The target was a bacterial DUF433 domain-containing protein.

Target sequence: MTPSLNGQALIIRNERGLTISGTRITLYDVMDYMSAQYPPKFIQELFELTEEQIKAALAYIETNRDTVEAEYQIVLKEAEELRRHYEEKNRDLIARLAAQPPKPGQEAVRAKLQAAKAKFESRS

Starting minibinder sequence: MDSVPDQFAYARLLMKLPGFFQAMEFLKEFRKTLSKKNLQKIVRYYVGYLEFEAREAGDEELLKEIEKFKKEFNDWVNQ

Structure prediction before any mutation:
């Protein structure tokens, strides 16, 4: 049995771009969270990655920063268009649900959720 | 709908909703359109964002409410 020898063995290029081998997770997906300053352990847990996989992804990004960053800017524009697409497609549903008042007794929970969501938004 | 970016886009839509009741109502609208597995991934991302921020704030009450939401979602999606 031969273990992976470096980040390149765990990082491959396919039709999605630079991808963590054996997963559907790209380095651009990882960079979304790095740029929002989420810690590596959060990223690892969110994507269900092994410690070896997240370390390989971060090492590859650092070693190949200029290339990965340039590709990320292209992917970021596509991801923004996709987000706008789903926002527009669901605008009426979102607006109707957002207009609902809090249920009695849940005002505090709703306020706590809004504060957490505001912090999430500020990380962009 | 297998792609990570699409699943993130839906999770970001849930982040626009004011509460867990509205998040459940949103998810129910897509039960026949999205697979169980896709709904589970969307919720995983949504909950992950909220759990992180709640832990950063030391908000144990919100963490308990998040666990209630996770249980409610699991019970519903497995029907």
């Amino acid at each position: 049995m031969t273990p992976s020898l470096n980040g390149q063995a765990l990082i491959i290029r396919n039709e999605r771009g630079l991808t963590i081998s054996g997963t559907r997770i790209t380095l651009y997906d990882v960079m979304d969270y790095m740029s929002a300053q989420y810690p590596p352990k959060f990223i690892q847990e969110l994507f269900e990655l092994t410690e070896e996989q997240i370390k390989a992804a971060l090492a590859y990004i650092e070693t190949n920063r200029d290339t990965v960053e340039a590709e990320y800017q292209i992917v970021l524009k596509e991801a923004e268009e996709l987000r706008r697409h789903y926002e527009e497609k669901n605008r009426d549903l979102i607006a109707r649900l957002a207009a609902q008042p809090p249920k009695p007794g849940q005002e505090a929970v709703r306020a706590k959720l809004q504060a957490a969501k505001a912090k999430f938004e500020s990380r962009s | 709908m297998d792609s990570v970016p699409d699943q993130f886009a839906y999770a970001r839509l849930l982040m626009k909703l004011p509460g867990f009741f509205q998040a459940m109502e949103f998810l129910k609208e897509f039960r026949k359109t999205l697979s169980k597995k896709n709904l589970q991934k969307i919720v995983r991302y949504y909950v992950g964002y909220l759990e992180f921020e709640a832990r950063e704030a030391g908000d144990e009450e919100l963490l308990k409410e998040i666990e209630k939401f996770k249980k409610e979602f699991n019970d519903w999606v497995n029907q």

All structures and binding outcomes described here were predicted by computer, not measured.

Trial 1 changed the binder's leucine 14 to phenylalanine in helix 1, where the leucine only grazed target Lys117. The variant came out far behind in the prediction, and the starting sequence remained the working design. Phe14 found no steady partner, and binder Asp6 and Ala9 lost their hold on target Tyr86, although binder Tyr49 gained contacts. The bulky ring may have disturbed how helix 1 sat against the target.

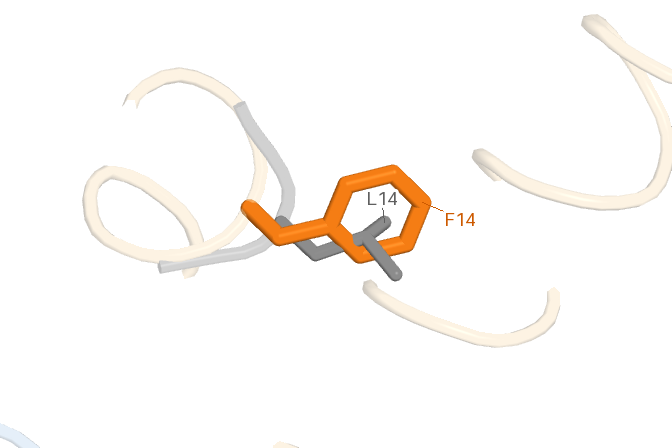
Leucine 14 to phenylalanine, with the old side chain gray and the new one orange; target residues, blue in close-ups, are too distant to appear here. The close-ups each come from a single predicted structure, whose polar contacts are dashed; the text follows the consensus of the predictions, so the two can differ.

Trial 2 changed phenylalanine 21 to glutamate in helix 2, replacing a ring that rested against target Lys103. Predicted affinity rose, and the edit entered the working design. Glu21 kept the contact and added a salt bridge to the lysine, while binder Gln22 settled against target Gln100. A negative side chain probably suited this positively charged loop residue better than a hydrophobic ring did.

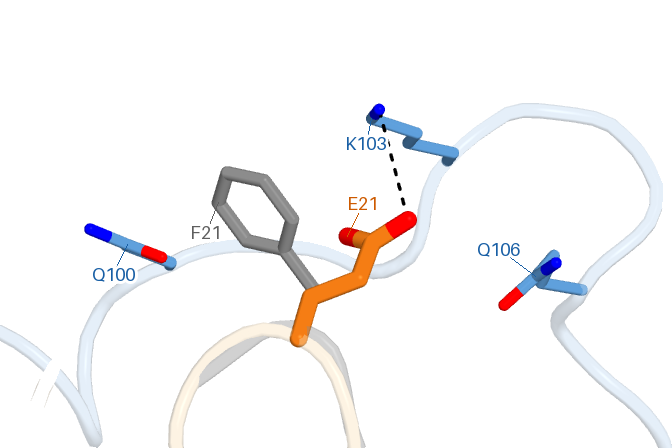
Phenylalanine 21 to glutamate, with target Gln100, Lys103 and Gln106.

Trial 3 changed arginine 12 to glutamine in helix 1. The arginine lay against target Arg83, despite their like charges, touched target Phe120 and hydrogen-bonded to target Ser124. The variant underperformed the working design in silico and was dropped. Of those partners, Gln12 retained only Arg83. The longer arginine's contacts were apparently worth more than any relief from charge repulsion.

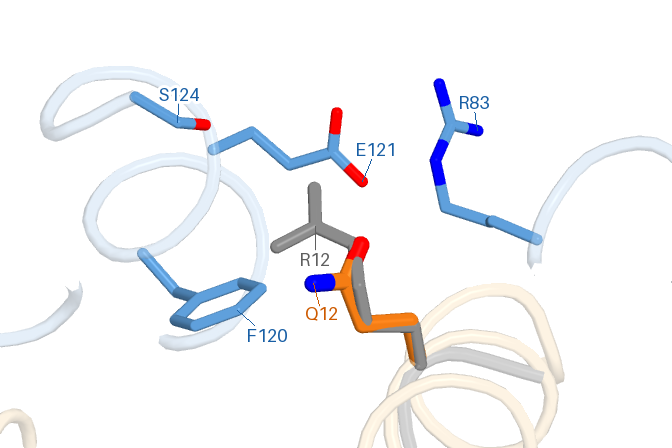
Arginine 12 to glutamine, with target Arg83, Phe120, Glu121 and Ser124.

In trial 4, the edit was glutamate 53 to aspartate in helix 3. The glutamate touched target Ala116 and Lys119 and formed a salt bridge with target Arg123. By the model, the variant was less likely to bind, so glutamate stayed. Asp53 preserved the salt bridge and the Lys119 contact but no longer packed against Ala116 or Arg123. With the charge unchanged and the side chain one carbon shorter, lost reach was the likely cost.

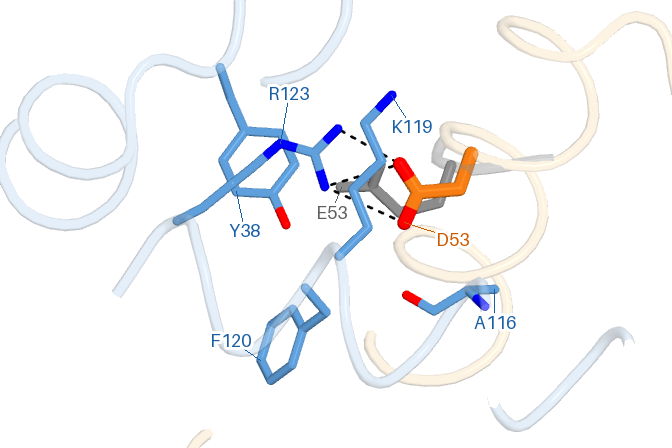
Glutamate 53 to aspartate, among target Tyr38, Ala116, Lys119, Phe120 and Arg123.

Trial 5 changed leucine 14 to isoleucine, at the helix 1 position that brushed target Lys117. Predicted affinity fell, and the leucine was kept. Ile14 made the same faint contact. Elsewhere some contacts formed and others broke, including the salt bridge from binder Glu21 to target Lys103. Since both an aromatic and a beta-branched replacement had fared worse, leucine's shape probably helped to position the binder's own helices.

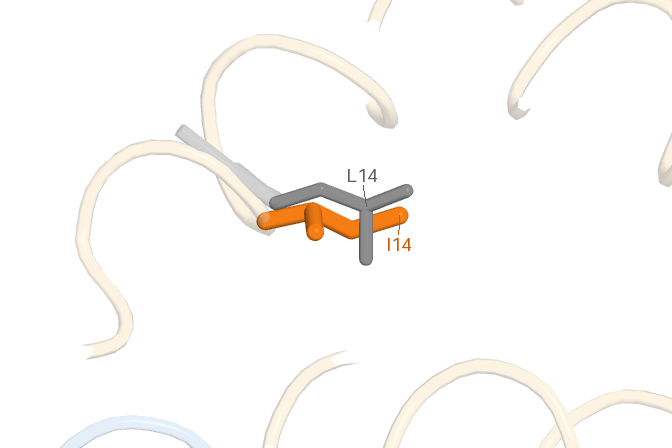
Leucine 14 to isoleucine, with no target residue near enough to show.

Trial 6 changed aspartate 59 to glutamate in a binder loop, where the aspartate made a salt bridge with target Lys112. The prediction hardly moved, and the working design stayed as it was. Glu59 paired with the same lysine, suggesting that either acid could span the gap. The bridge from binder Glu21 to target Lys103 disappeared here too, this time without an evident penalty.

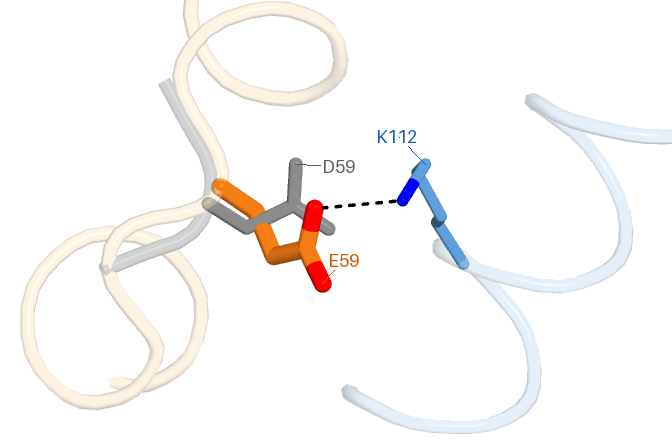
Aspartate 59 to glutamate, beside target Lys112.

In trial 7, the edit was arginine 44 to lysine in helix 3, at a salt bridge with target Glu48. The two versions performed about equally in silico, and arginine was retained. Lys44 maintained the bridge and also touched target Leu46. Either positive side chain seemed an adequate partner for the glutamate.

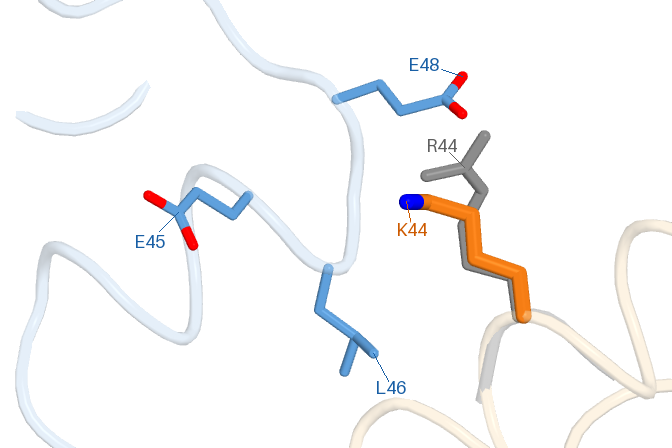
Arginine 44 to lysine, with target Glu45, Leu46 and Glu48.

Trial 8 changed phenylalanine 8 to threonine in helix 1, where the ring leaned on target Tyr33. This variant came out ahead in the prediction and became the working design, with Glu21 still in place. Thr8 scarcely reached Tyr33, but its neighbors gained: binder Val4 met target Phe47, binder Ala9 met target Arg83, and binder Gln7 hydrogen-bonded to target Arg24. The smaller residue may have let the helix seat better, outweighing the loss of salt bridges from binder Asp2 and Glu21 to target Arg24 and Lys103, respectively.

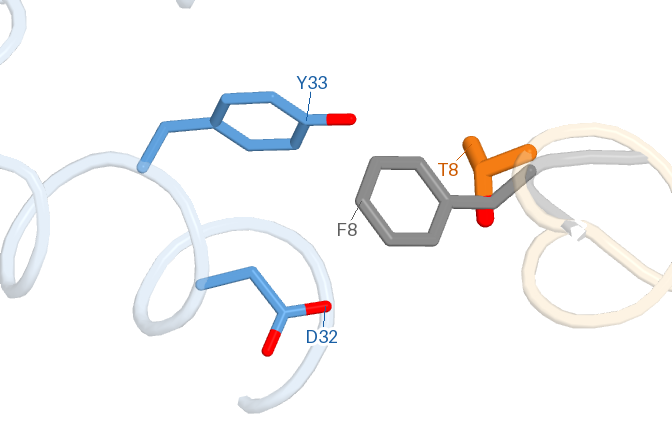
Phenylalanine 8 to threonine, next to target Asp32 and Tyr33.

Trial 9 changed proline 5 to asparagine near the start of helix 1. The proline lightly touched target Asp29 and Leu82. Predicted affinity was essentially unchanged, and the edit was not kept. Asn5 skimmed those residues as well as target Asp32, Val75 and Ala79, presumably too loosely to add anything.

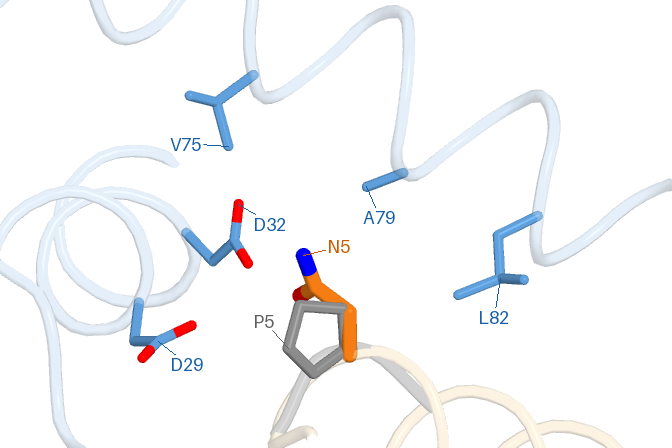
Proline 5 to asparagine, among target Asp29, Asp32, Val75, Ala79 and Leu82.

In trial 10, the edit was phenylalanine 20 to valine in helix 2, where the ring sat against target Leu113. The model found the variant about as likely to bind as the working design, which kept its phenylalanine. Val20 still reached Leu113, so a smaller hydrophobic side chain appeared sufficient for this contact.

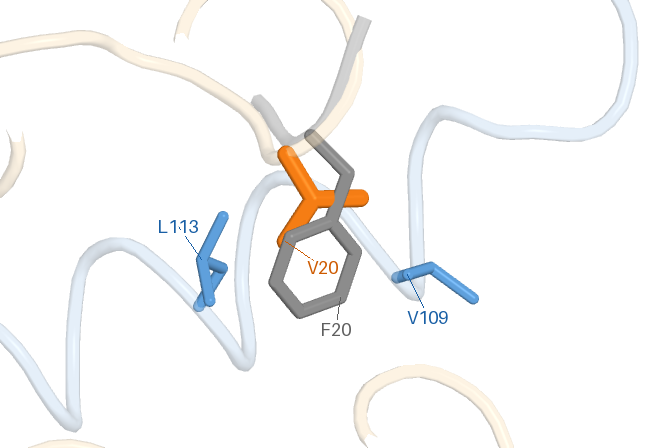
Phenylalanine 20 to valine, with target Val109 and Leu113.

Trial 11 changed glutamate 25 to asparagine in helix 2. The glutamate formed a salt bridge with target Arg96 and lay along target Leu97. The variant came out roughly level in the prediction and was set aside. Asn25 lost the bridge and only grazed target Leu97 and Gln100. The ion pair may have contributed little, as often happens when water competes for surface charges.

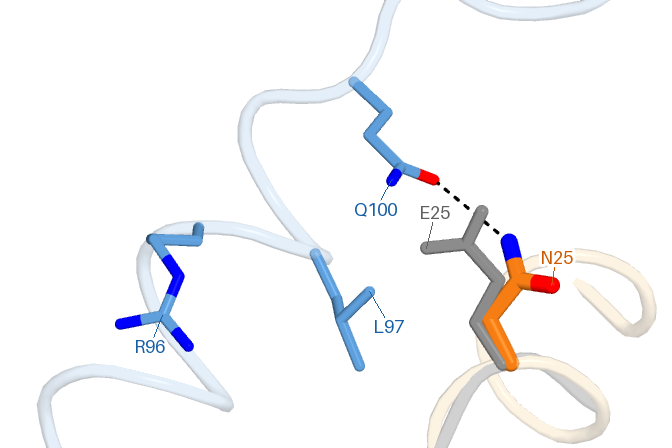
Glutamate 25 to asparagine, with target Arg96, Leu97 and Gln100.

Trial 12 changed glutamine 7 to tryptophan in helix 1, where the glutamine hydrogen-bonded to target Arg24. Predicted affinity fell sharply, and glutamine stayed. Trp7 had no stable target contact. Binder Asp2 also lost its backbone hydrogen bond to that arginine, and binder Val4 traded target Arg24 and Asp29 for Ala79 and Leu82. The large indole probably could not fit where the slim amide had, displacing the binder's N-terminal end.

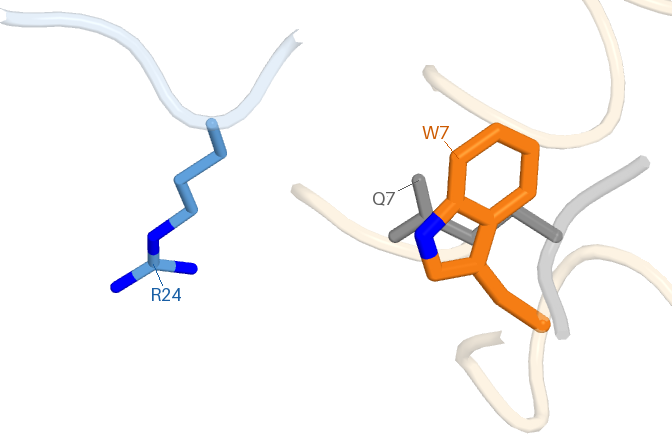
Glutamine 7 to tryptophan, beside target Arg24.

In trial 13, the edit was phenylalanine 30 to leucine in helix 2, at a contact with target Asn90 and Leu93. In silico there was little to separate the two designs, and the edit was not carried forward. Leu30 made no lasting contact with the target, while binder Glu25 gained a hydrogen bond to target Gln100. Either the ring's packing mattered little or the new bond may have offset its loss.

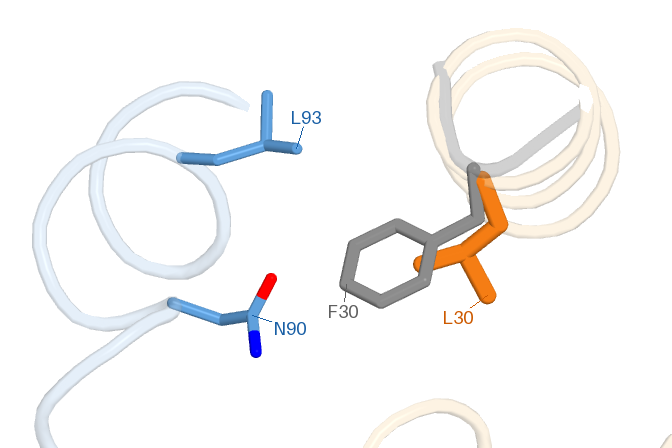
Phenylalanine 30 to leucine, with target Asn90 and Leu93.

Trial 14 changed phenylalanine 26 to serine in helix 2. The ring covered a hydrophobic patch formed by target Leu93, Ile94 and Leu97. Predicted affinity held about steady, leaving the working design unchanged. Ser26 hardly reached the patch, and several binder contacts with target Arg24 vanished, while binder Leu17 picked up target Ala98. The contacts did not explain why so much packing could be lost at no clear cost.

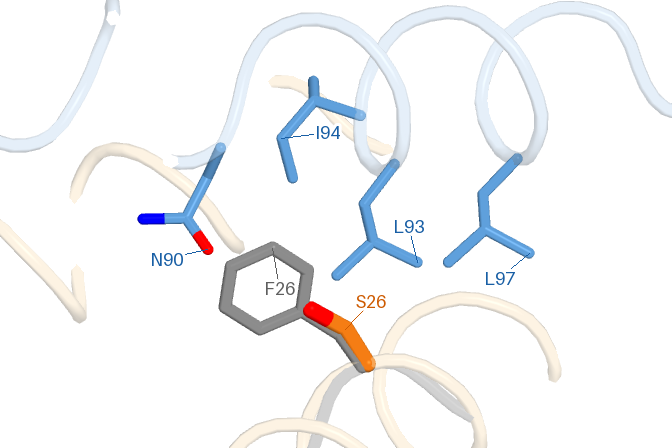
Phenylalanine 26 to serine, with target Asn90, Leu93, Ile94 and Leu97.

Trial 15 changed glutamate 53 to alanine in helix 3. In the working design, this glutamate lay against target Ala116, Lys119, Phe120 and Arg123, forming a salt bridge with the arginine. The variant was far less likely to bind, by the model, and was discarded. Ala53 touched only Ala116, and hydrogen bonds from binder Asp2 and Gln7 to target Arg24 were also lost. Together with the milder setback from aspartate, this suggested that both length and negative charge counted here.

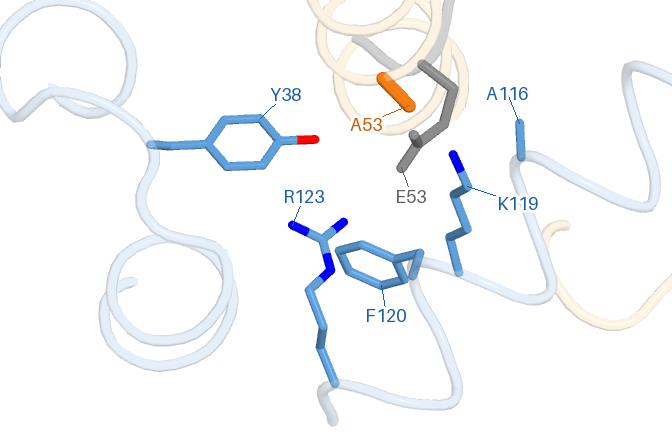
Glutamate 53 to alanine, among target Tyr38, Ala116, Lys119, Phe120 and Arg123.

In trial 16, the edit was aspartate 6 to glutamate in helix 1, where the aspartate touched and hydrogen-bonded to target Tyr86. Neither version pulled ahead in the prediction, so aspartate remained. Glu6 kept both interactions and reached target Leu82, but binder Ala9 slipped off target Tyr86. The gain and the loss plausibly balanced.

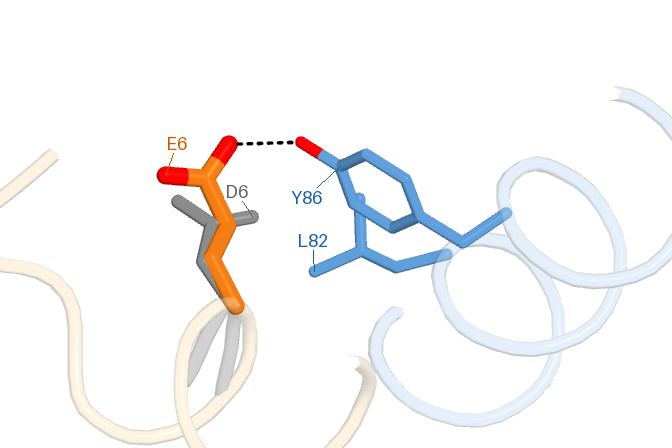
Aspartate 6 to glutamate, with target Leu82 and Tyr86.

Trial 17 changed serine 3 to phenylalanine in the binder's N-terminal loop, where the serine made glancing contact with target Arg24. The variant performed much like the working design in silico and was not adopted. Phe3 rested on target Arg16, but binder Asp2 and Gln7 lost their hydrogen bonds to target Arg24. The ring seemed to exchange one set of interactions for another of similar value.

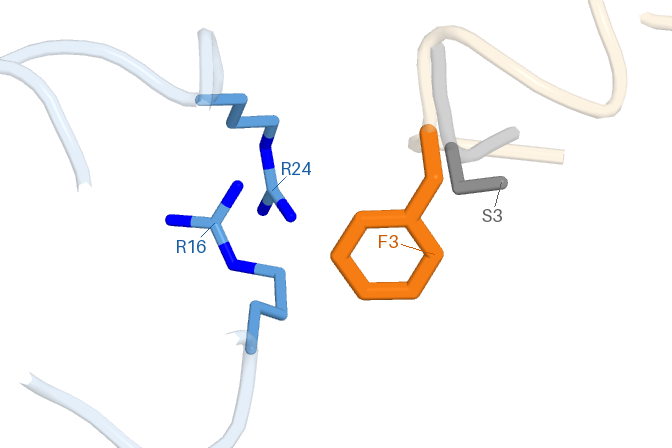
Serine 3 to phenylalanine, with target Arg16 and Arg24.

The best design overall carried two edits, phenylalanine 21 to glutamate and phenylalanine 8 to threonine. It came out far ahead of the start in the prediction, and its interface was modelled with confidence.

Final sequence: MDSVPDQTAYARLLMKLPGFEQAMEFLKEFRKTLSKKNLQKIVRYYVGYLEFEAREAGDEELLKEIEKFKKEFNDWVNQ

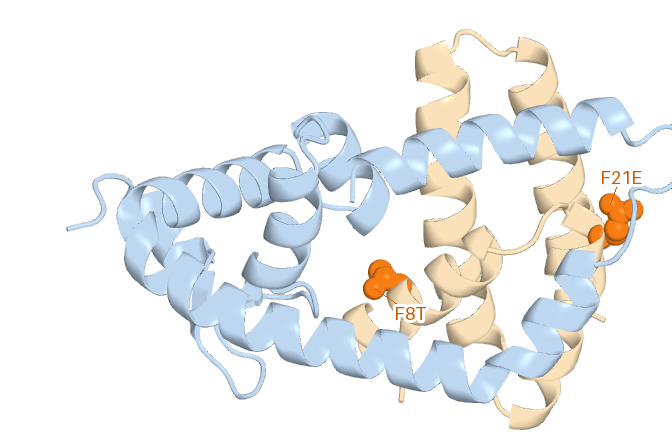
The whole final complex, with the target pale blue, the binder pale orange, and binder Thr8 and Glu21 as orange spheres.

Against this target, the predictions favored a long acidic side chain at binder position 53, able to pair with target Arg123 while packing along the same target helix. They preferred glutamate over phenylalanine at binder position 21, near target Lys103, and the smaller threonine over phenylalanine at position 8, near target Tyr33. Helix 1 of the binder also did best with polar Gln7 facing target Arg24, long Arg12 reaching target Phe120, and Leu14, whose role was probably structural. The edits to avoid were large rings at positions 7, 8, 14 and 21, isoleucine at 14, and shorter side chains at 12 and 53.

The predictions were more permissive elsewhere. Either acid served at binder positions 6 and 59, opposite target Tyr86 and Lys112, and either arginine or lysine served at 44, opposite target Glu48. Binder positions 3, 5, 20, 25, 26 and 30 each tolerated the single replacement tried. Much of the remaining modelled interface came from hydrophobic and aromatic binder residues, including Leu13, Met15, Leu17, Tyr45, Tyr49 and Phe52, whose individual importance was not tested.